Mutating a minibinder against nitrogen fixation nifHD region GlnB-like protein 2

The binder covers a mostly hydrophobic patch of β-strands, edged by charged side chains and flanked by a long, loop-rich segment, on nitrogen fixation nifHD region GlnB-like protein 2 from Methanobacterium ivanovii. All structures here are computed models, and the binding outcomes are predicted from them rather than measured.

Target sequence: MKEIIAIIRPNKINRTKEVLDALGFSSMTANAVFGRGRQKAIVGEVTFAIQNKDLREEEGSMRYIPKRMISLVVPDEDASLVVESIMKVNKTGQIGDGKIFVCPIEDAVRVRTKESGEDAIL

Starting minibinder, 65 residues: GRPLNIKVHSIKVKDGILTVIADVNGKRMTLRKKLTPEEANDIDYILFLIYRFAKRYARELRRRQ

Folding the sequences together gives this model.
Amino acid sequence: MKEIIAIIRPNKINRTKEVLDALGFSSMTANAVFGRGRQKAIVGEVTFAIQNKDLREEEGSMRYIPKRMISLVVPDEDASLVVESIMKVNKTGQIGDGKIFVCPIEDAVRVRTKESGEDAIL
Amino acid sequence: GRPLNIKVHSIKVKDGILTVIADVNGKRMTLRKKLTPEEANDIDYILFLIYRFAKRYARELRRRQ
Repeated sequence: MKEIIAIIRPNKINRTKEVLDALGFSSMTANAVFGRGRQKAIVGEVTFAIQNKDLREEEGSMRYIPKRMISLVVPDEDASLVVESIMKVNKTGQIGDGKIFVCPIEDAVRVRTKESGEDAIL
Repeated sequence: GRPLNIKVHSIKVKDGILTVIADVNGKRMTLRKKLTPEEANDIDYILFLIYRFAKRYARELRRRQ
């Protein structure tokens, strides 16, 4: 299993989710509405609330560019496809396109079904 | 997924040391970590660090309850 963490532009978040859904990695909300098609990945979205005033108190402060974060857990064999698909949507060639972090994880367990590993997310 | 709410109050880098003050699901977290110059200029990496520490912190809080 891999955790894929994409830090991307705010205006690319919806298109990125659409591409992931088309690959069979939909959000929990979308799956709950339509019952069970393909098993879905666990998709998290994190909102950072950063106050510019606090970020400018020290010299050498970094440039502040708005970002959004999506995380999902996928089988190892799907990680490259997911990364490439996110990159294709988000790459503009300009500063601030973001980064994708690929982190190994040992196991995932779906609480309600006692599934484990890849079955727990798909 | 589990909800993870991160409200960042302060991000500071001084003498190569990152200090972050944030609320994670309503509980205060302080992160301190030495960064290389390249890491200190990389907001995407810093946000990734904040996420990873906040996720661990949120797990620890649930274990205490």

The binder's first strand pairs with the target backbone at A49 and lays I6, V8 and I11 against target V46, F48, I50 and L55. Its second helix sets Y45, L47, F48 and Y51 on the patch around target I5, I7, M69 and F101. Binder D42, D44 and K55 form salt bridges with target K99, K67 and E3, respectively. Each mutant is compared with its parent, the best design so far. Mutations always refer to the binder.

1. The mutant I6Y, D44Q, R52K is predicted to bind far worse. In the parent, I6 rests on target V46 and F48, D44 pairs with target K67, and R52 has no stable partner. The mutant cannot be placed reliably. A bulkier strand residue or the loss of the negative charge could be responsible.

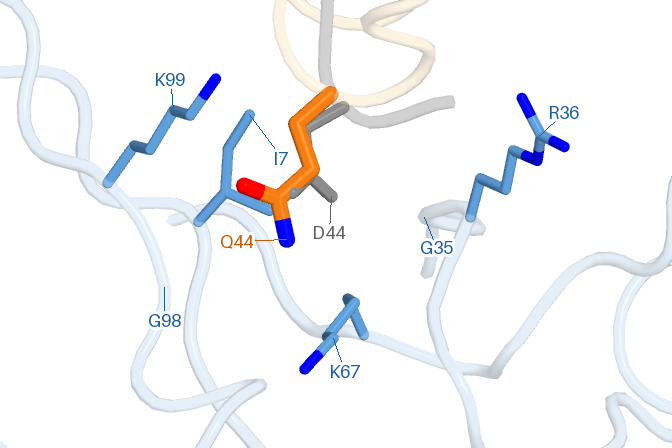
D44Q near target K67, G98 and K99, with the old side chain in gray, the new one in orange and target residues in blue. Throughout, dashed lines are the polar contacts of just the one model drawn; the description keeps to bonds found in a majority of the models.

2. Together, K14R and Y51R are predicted to be strongly deleterious, and no dependable complex emerges. Binder K14 only grazes target E58, whereas Y51 hydrogen-bonds to target E3 and covers I5, V46 and M69. Putting a charge where an aromatic ring meets hydrophobic surface seems the likelier problem.

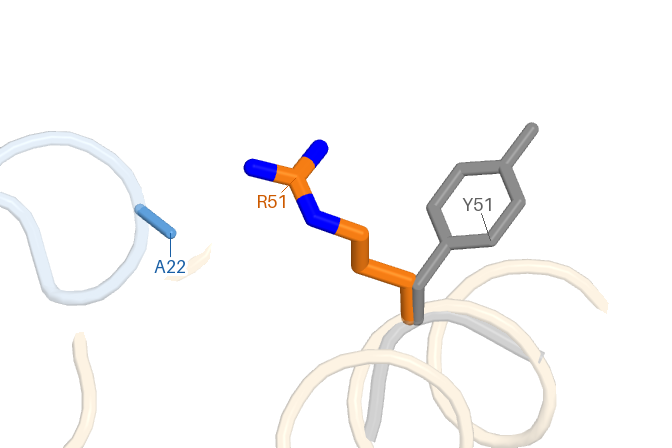
Y51R with target A22, the old binder laid onto the new pose.

3. With K12L, V13D and R56E, the binder underperforms in silico. The parent's strand residues K12 and V13 lightly touch target D54, E58 and M62, while its R56 makes no lasting contact. The mutant's placement is uncertain, but the added negative charge may suit this acidic stretch of the target poorly.

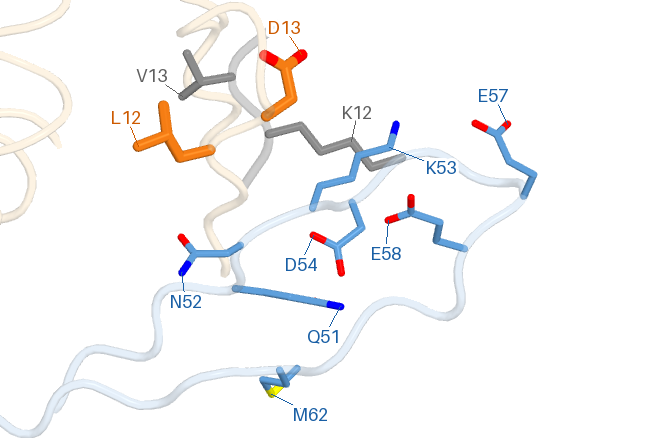
K12L and V13D near target D54, E57, E58 and M62.

4. The combination D42E, I43V, R52I is predicted to bind worse. It lengthens the loop acid that pairs with target K99, shortens a helix residue brushing target M62 and R63, and replaces an arginine with no regular partner. Without a trustworthy model of the mutant complex, the cause remains open.

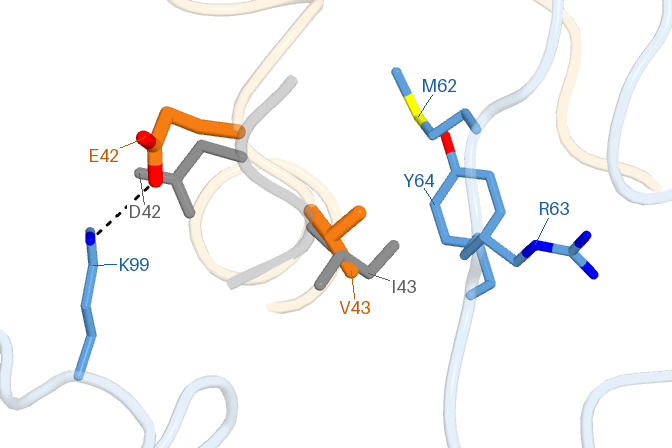
I43V and D42E with target M62, R63, Y64 and K99.

5. L4N, M29T and D44F are predicted to be neutral as a set. Binder F44 trades the salt bridge for packing against target I7, M62, K67 and their neighbors, N4 makes a backbone hydrogen bond to target T47, and T29 stays off the interface. As the binder shifts, its R2 gains a salt bridge to target E3 and its Y51 loses the hydrogen bond there. Gains and losses appear to cancel.

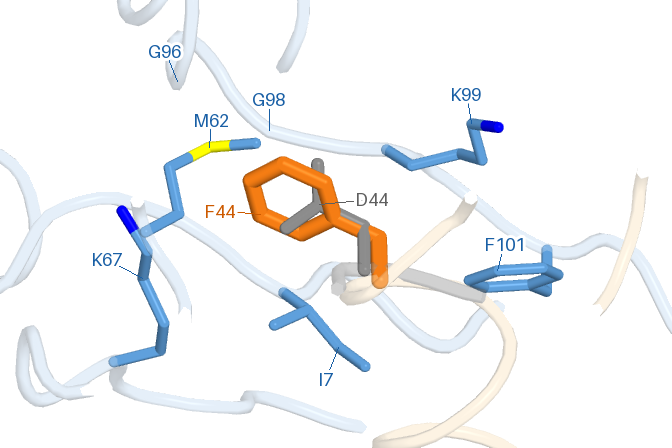
D44F among target I7, M62, K67, G98 and K99.

6. The mutant R2M, F48M, Y51W performs about like the parent in silico. On the helix, M48 keeps target I5 and F101 but loses C103, while W51 reaches target G44 and S71 but gives up the hydrogen bond to E3. Binder M2 stays free, and V8 loses its backbone bond to target A49. The patch seems to tolerate other large hydrophobic side chains here.

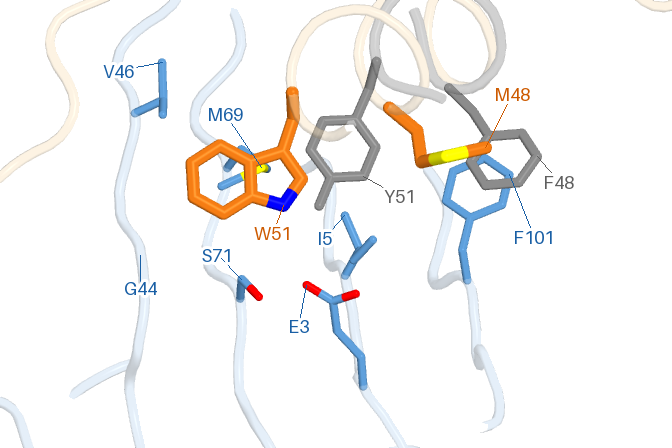
Y51W and F48M with target E3, I5, V46, M69 and F101.

7. N5E with I11L is predicted to be slightly beneficial, and this mutant becomes the parent. Both lie on the first strand. Position 5 has no persistent contact before or after, and L11 rests on target L55 as isoleucine did. The binder shifts, but the contacts do not explain the small gain.

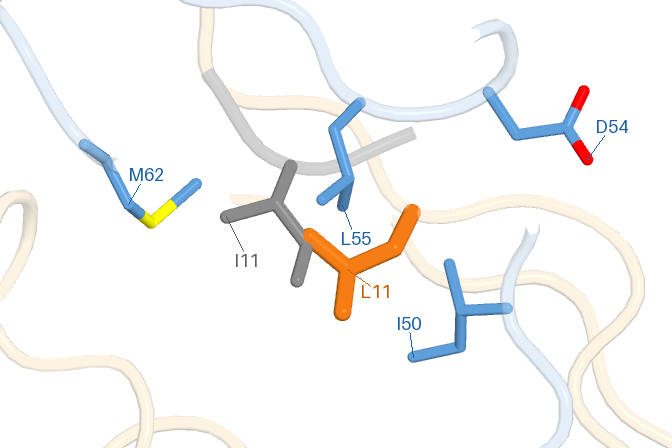
I11L beside target I50, D54, L55 and M62.

8. Adding H9K, V13I and L47M leaves predicted binding about the same. Binder K9 skims target Q51 and D54, position 13 loses a faint contact with target E58, and M47 meets target I7, F48 and K67 just as leucine did. New backbone hydrogen bonds from binder I6 to target T47 and A49 bring no evident net benefit.

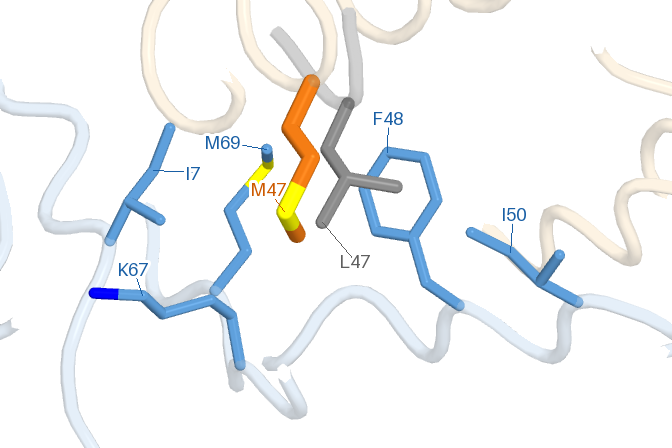
L47M with target I7, F48, I50, K67 and M69.

9. The mutant I6V, K12L, V13D underperforms by a wide margin in silico and has no well-defined binding position. I6V trims a side chain that lies on target V46. The other two mutations, near target D54 and E58, also occur in mutant 3, which casts suspicion on that pair without separating them.

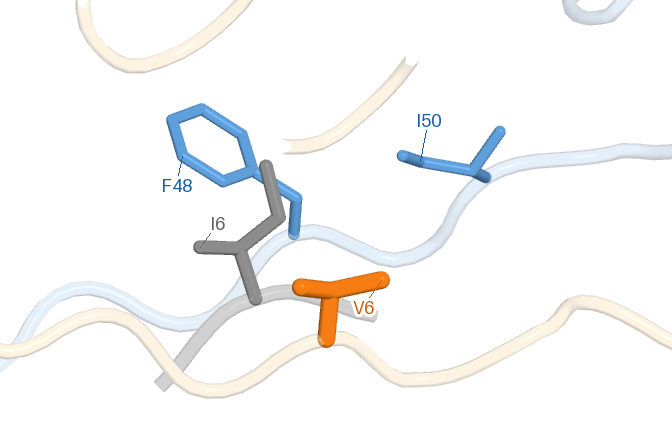
I6V with target F48 and I50, the old binder laid onto the new pose.

10. P3R, L11I and K14E are together predicted to be deleterious. Binder R3 gains contact with target A30 and a hydrogen bond to N31, but I11 now only grazes target L55, and position 14 loses its light touch on target E58. Looser contact along this part of the strand may outweigh the gains near the N-terminus.

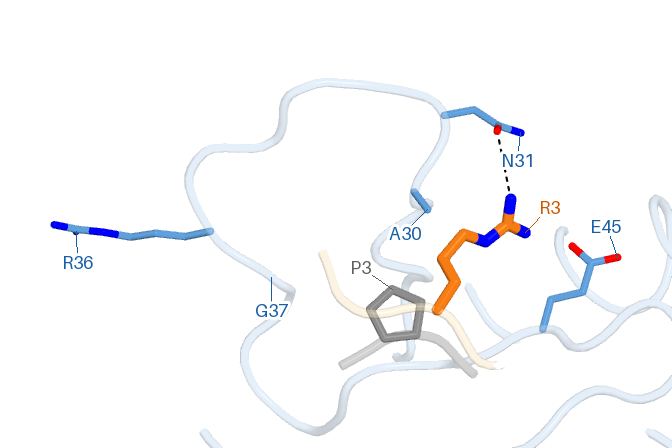
P3R near target A30, N31, R36 and E45.

11. With V13I, I43M and L47M, the binder is predicted to bind better, and all three carry forward. Position 43, previously without a stable contact, now lies against target M62 and Y64. Binder M47 adds target Y64 and M69 to I7, F48 and K67, while I13 just reaches target M62. Mutant 8 shares V13I and L47M but has H9K instead of I43M, so its neutral result points toward M43, perhaps with the two flexible methionines fitting around target Y64 together.

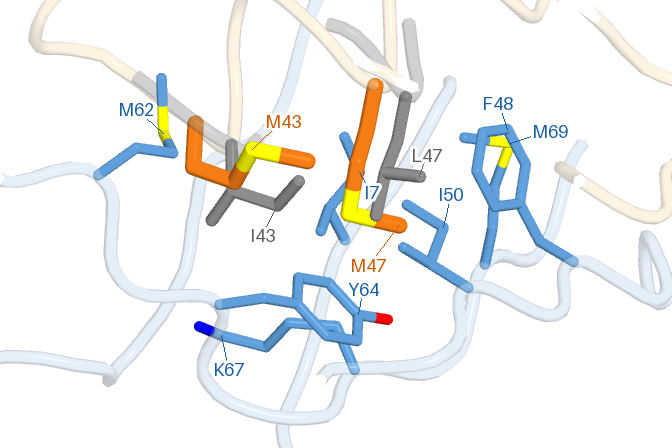
L47M and I43M with target I7, F48, M62, Y64 and M69.

12. The set H9Y, L11I, M47L is predicted to be strongly deleterious. Binder Y9 stays peripheral and I11 still meets target L55, but L47 no longer reaches target Y64 or M69. In the shifted complex, binder M43 also loses target Y64, and Y51 its hydrogen bond to target E3. This supports a role for M47, though the strand mutations may contribute.

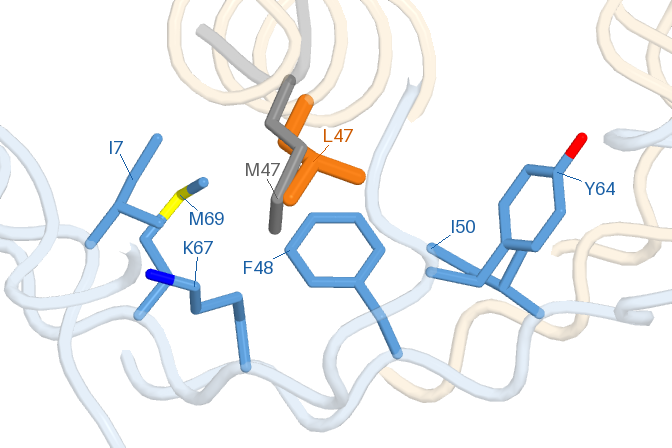
M47L with target I7, F48, Y64, K67 and M69.

13. R2P plus H9K underperforms the parent in silico. Position 2 remains free of the target, and position 9 still brushes target D54. Elsewhere, binder M47 loses target M69 while K14 gains a salt bridge to target E58. These contacts offer no clear explanation.

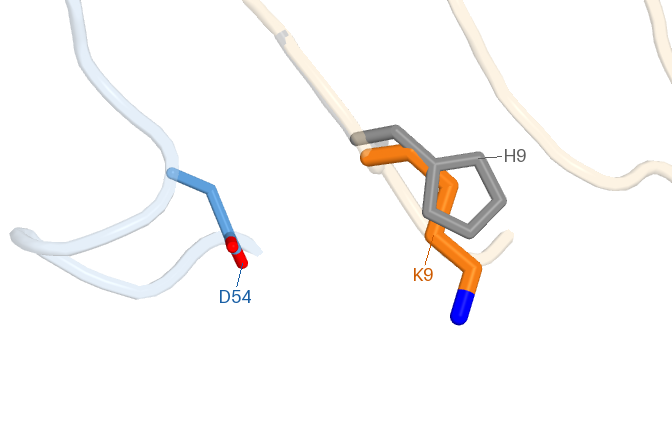
H9K beside target D54.

14. The mutations N41Q, R52M and R59A are predicted to be neutral. Helix positions 41 and 59 stay out of contact, M52 lightly touches target I5, and binder D44 slips off target G98. So little changes at the interface that a similar result is reasonable.

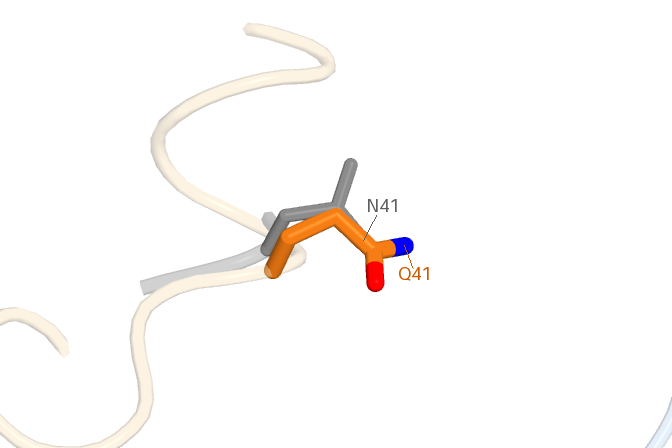
N41Q, with no target residue close enough to be drawn.

15. G1T with H9N is predicted to bind worse. Binder T1 grazes target M28, and position 9 loses its slight contact with target D54. The binder moves, separating its L11, M43 and M47 from target L55, Y64 and M69, respectively, and bringing its D15 near the like charge of target E59. These indirect changes may account for the decline.

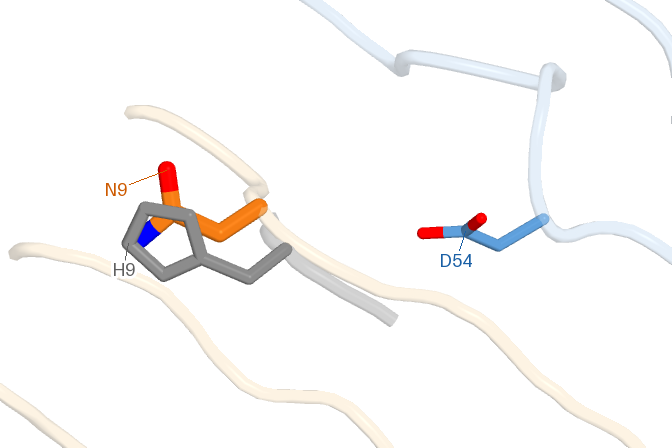
H9N beside target D54.

16. For F48M, I50L and R63L, predicted binding is far worse, with no reliable placement on the target. In the parent, F48 covers target I5, F101 and C103, I50 leans on target F48, and R63 has no steady partner. Since F48M is tolerated in mutant 6, the trouble may lie in the other mutations or in the combination.

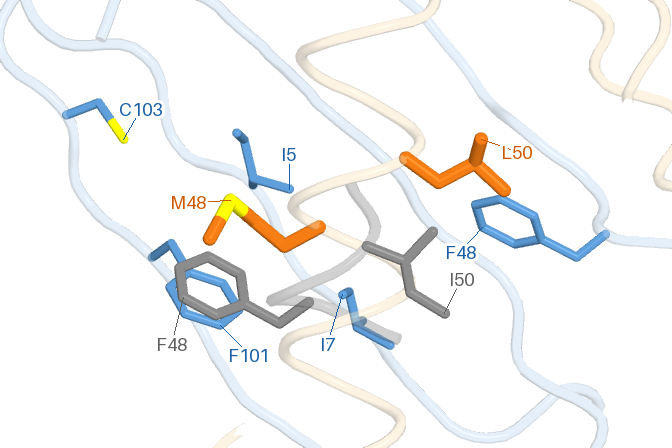
F48M and I50L with target I5, I7, F48, F101 and C103.

17. The mutant R2P, H9K, R52M outperforms the parent in silico and replaces it. Binder P2 stays free, K9 skims target D54, and M52 lightly touches target I5. Only R52M distinguishes this from mutant 13, so it earns the credit in this background. Removing a charge beside the hydrophobic patch may help, although the contact is slight and mutant 14, which also carries R52M, is neutral.

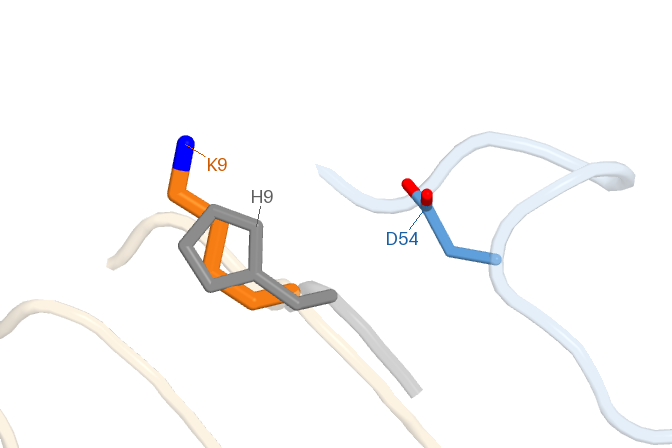
H9K next to target D54.

18. K12D, D44I and Y45F are jointly predicted to be deleterious. Position 12 exchanges packing against target R56 for a like charge near target E57. Binder I44 adds contact with target F101 but forfeits the salt bridge to K67, and F45 only grazes target F101, where tyrosine sat firmly. Each could plausibly contribute.

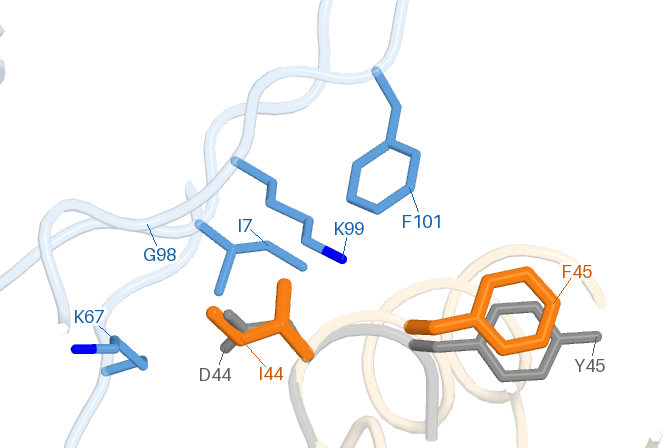
D44I and Y45F with target I7, K67, G98, K99 and F101.

The best design overall is mutant 17, which carries R2P, N5E, H9K, I11L, V13I, I43M, L47M and R52M. It is predicted to bind far better than the starting design, and its interface is modeled with moderate confidence.

Final sequence: GPPLEIKVKSLKIKDGILTVIADVNGKRMTLRKKLTPEEANDMDYIMFLIYMFAKRYARELRRRQ

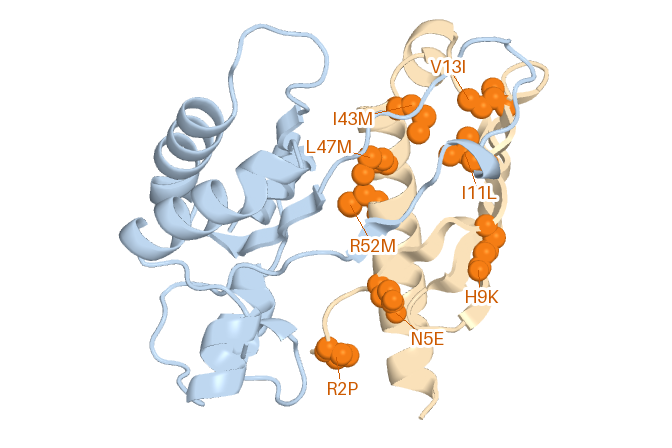
The whole final complex, with the target in pale blue, the binder in pale orange and side chains that differ from the start as orange spheres.

The predictions favor a binder that combines a paired strand with a hydrophobic helix face. Along the strand and the loop before it, binder L4, I6, V8 and L11 make backbone hydrogen bonds to target T47, A49, D54 and R56, while their aliphatic side chains cover target V46, F48, I50 and L55. On the helix, the favored design has methionines at 43 and 47 to reach target M62, Y64 and M69, and large hydrophobic or aromatic residues at 45, 48 and 51 over target I5, F101 and C103. Tyrosine at 51 also hydrogen-bonds to target E3 and S71, and methionine at 52 helps in at least one background. At the rim, acids at binder 42 and 44 and a lysine at 55 complement target K99, K67 and E3.

The predictions disfavor designs with arginine at binder position 51, acids at 12 to 14 facing the target's acidic stretch, or tyrosine or valine at 6, as well as those returning to isoleucine at 11 or leucine at 47. None that replaces binder D44 comes out ahead, and added contacts at the N-terminus do not reliably help. These cautions come from mutations made in groups, so they are tendencies rather than rules for single residues.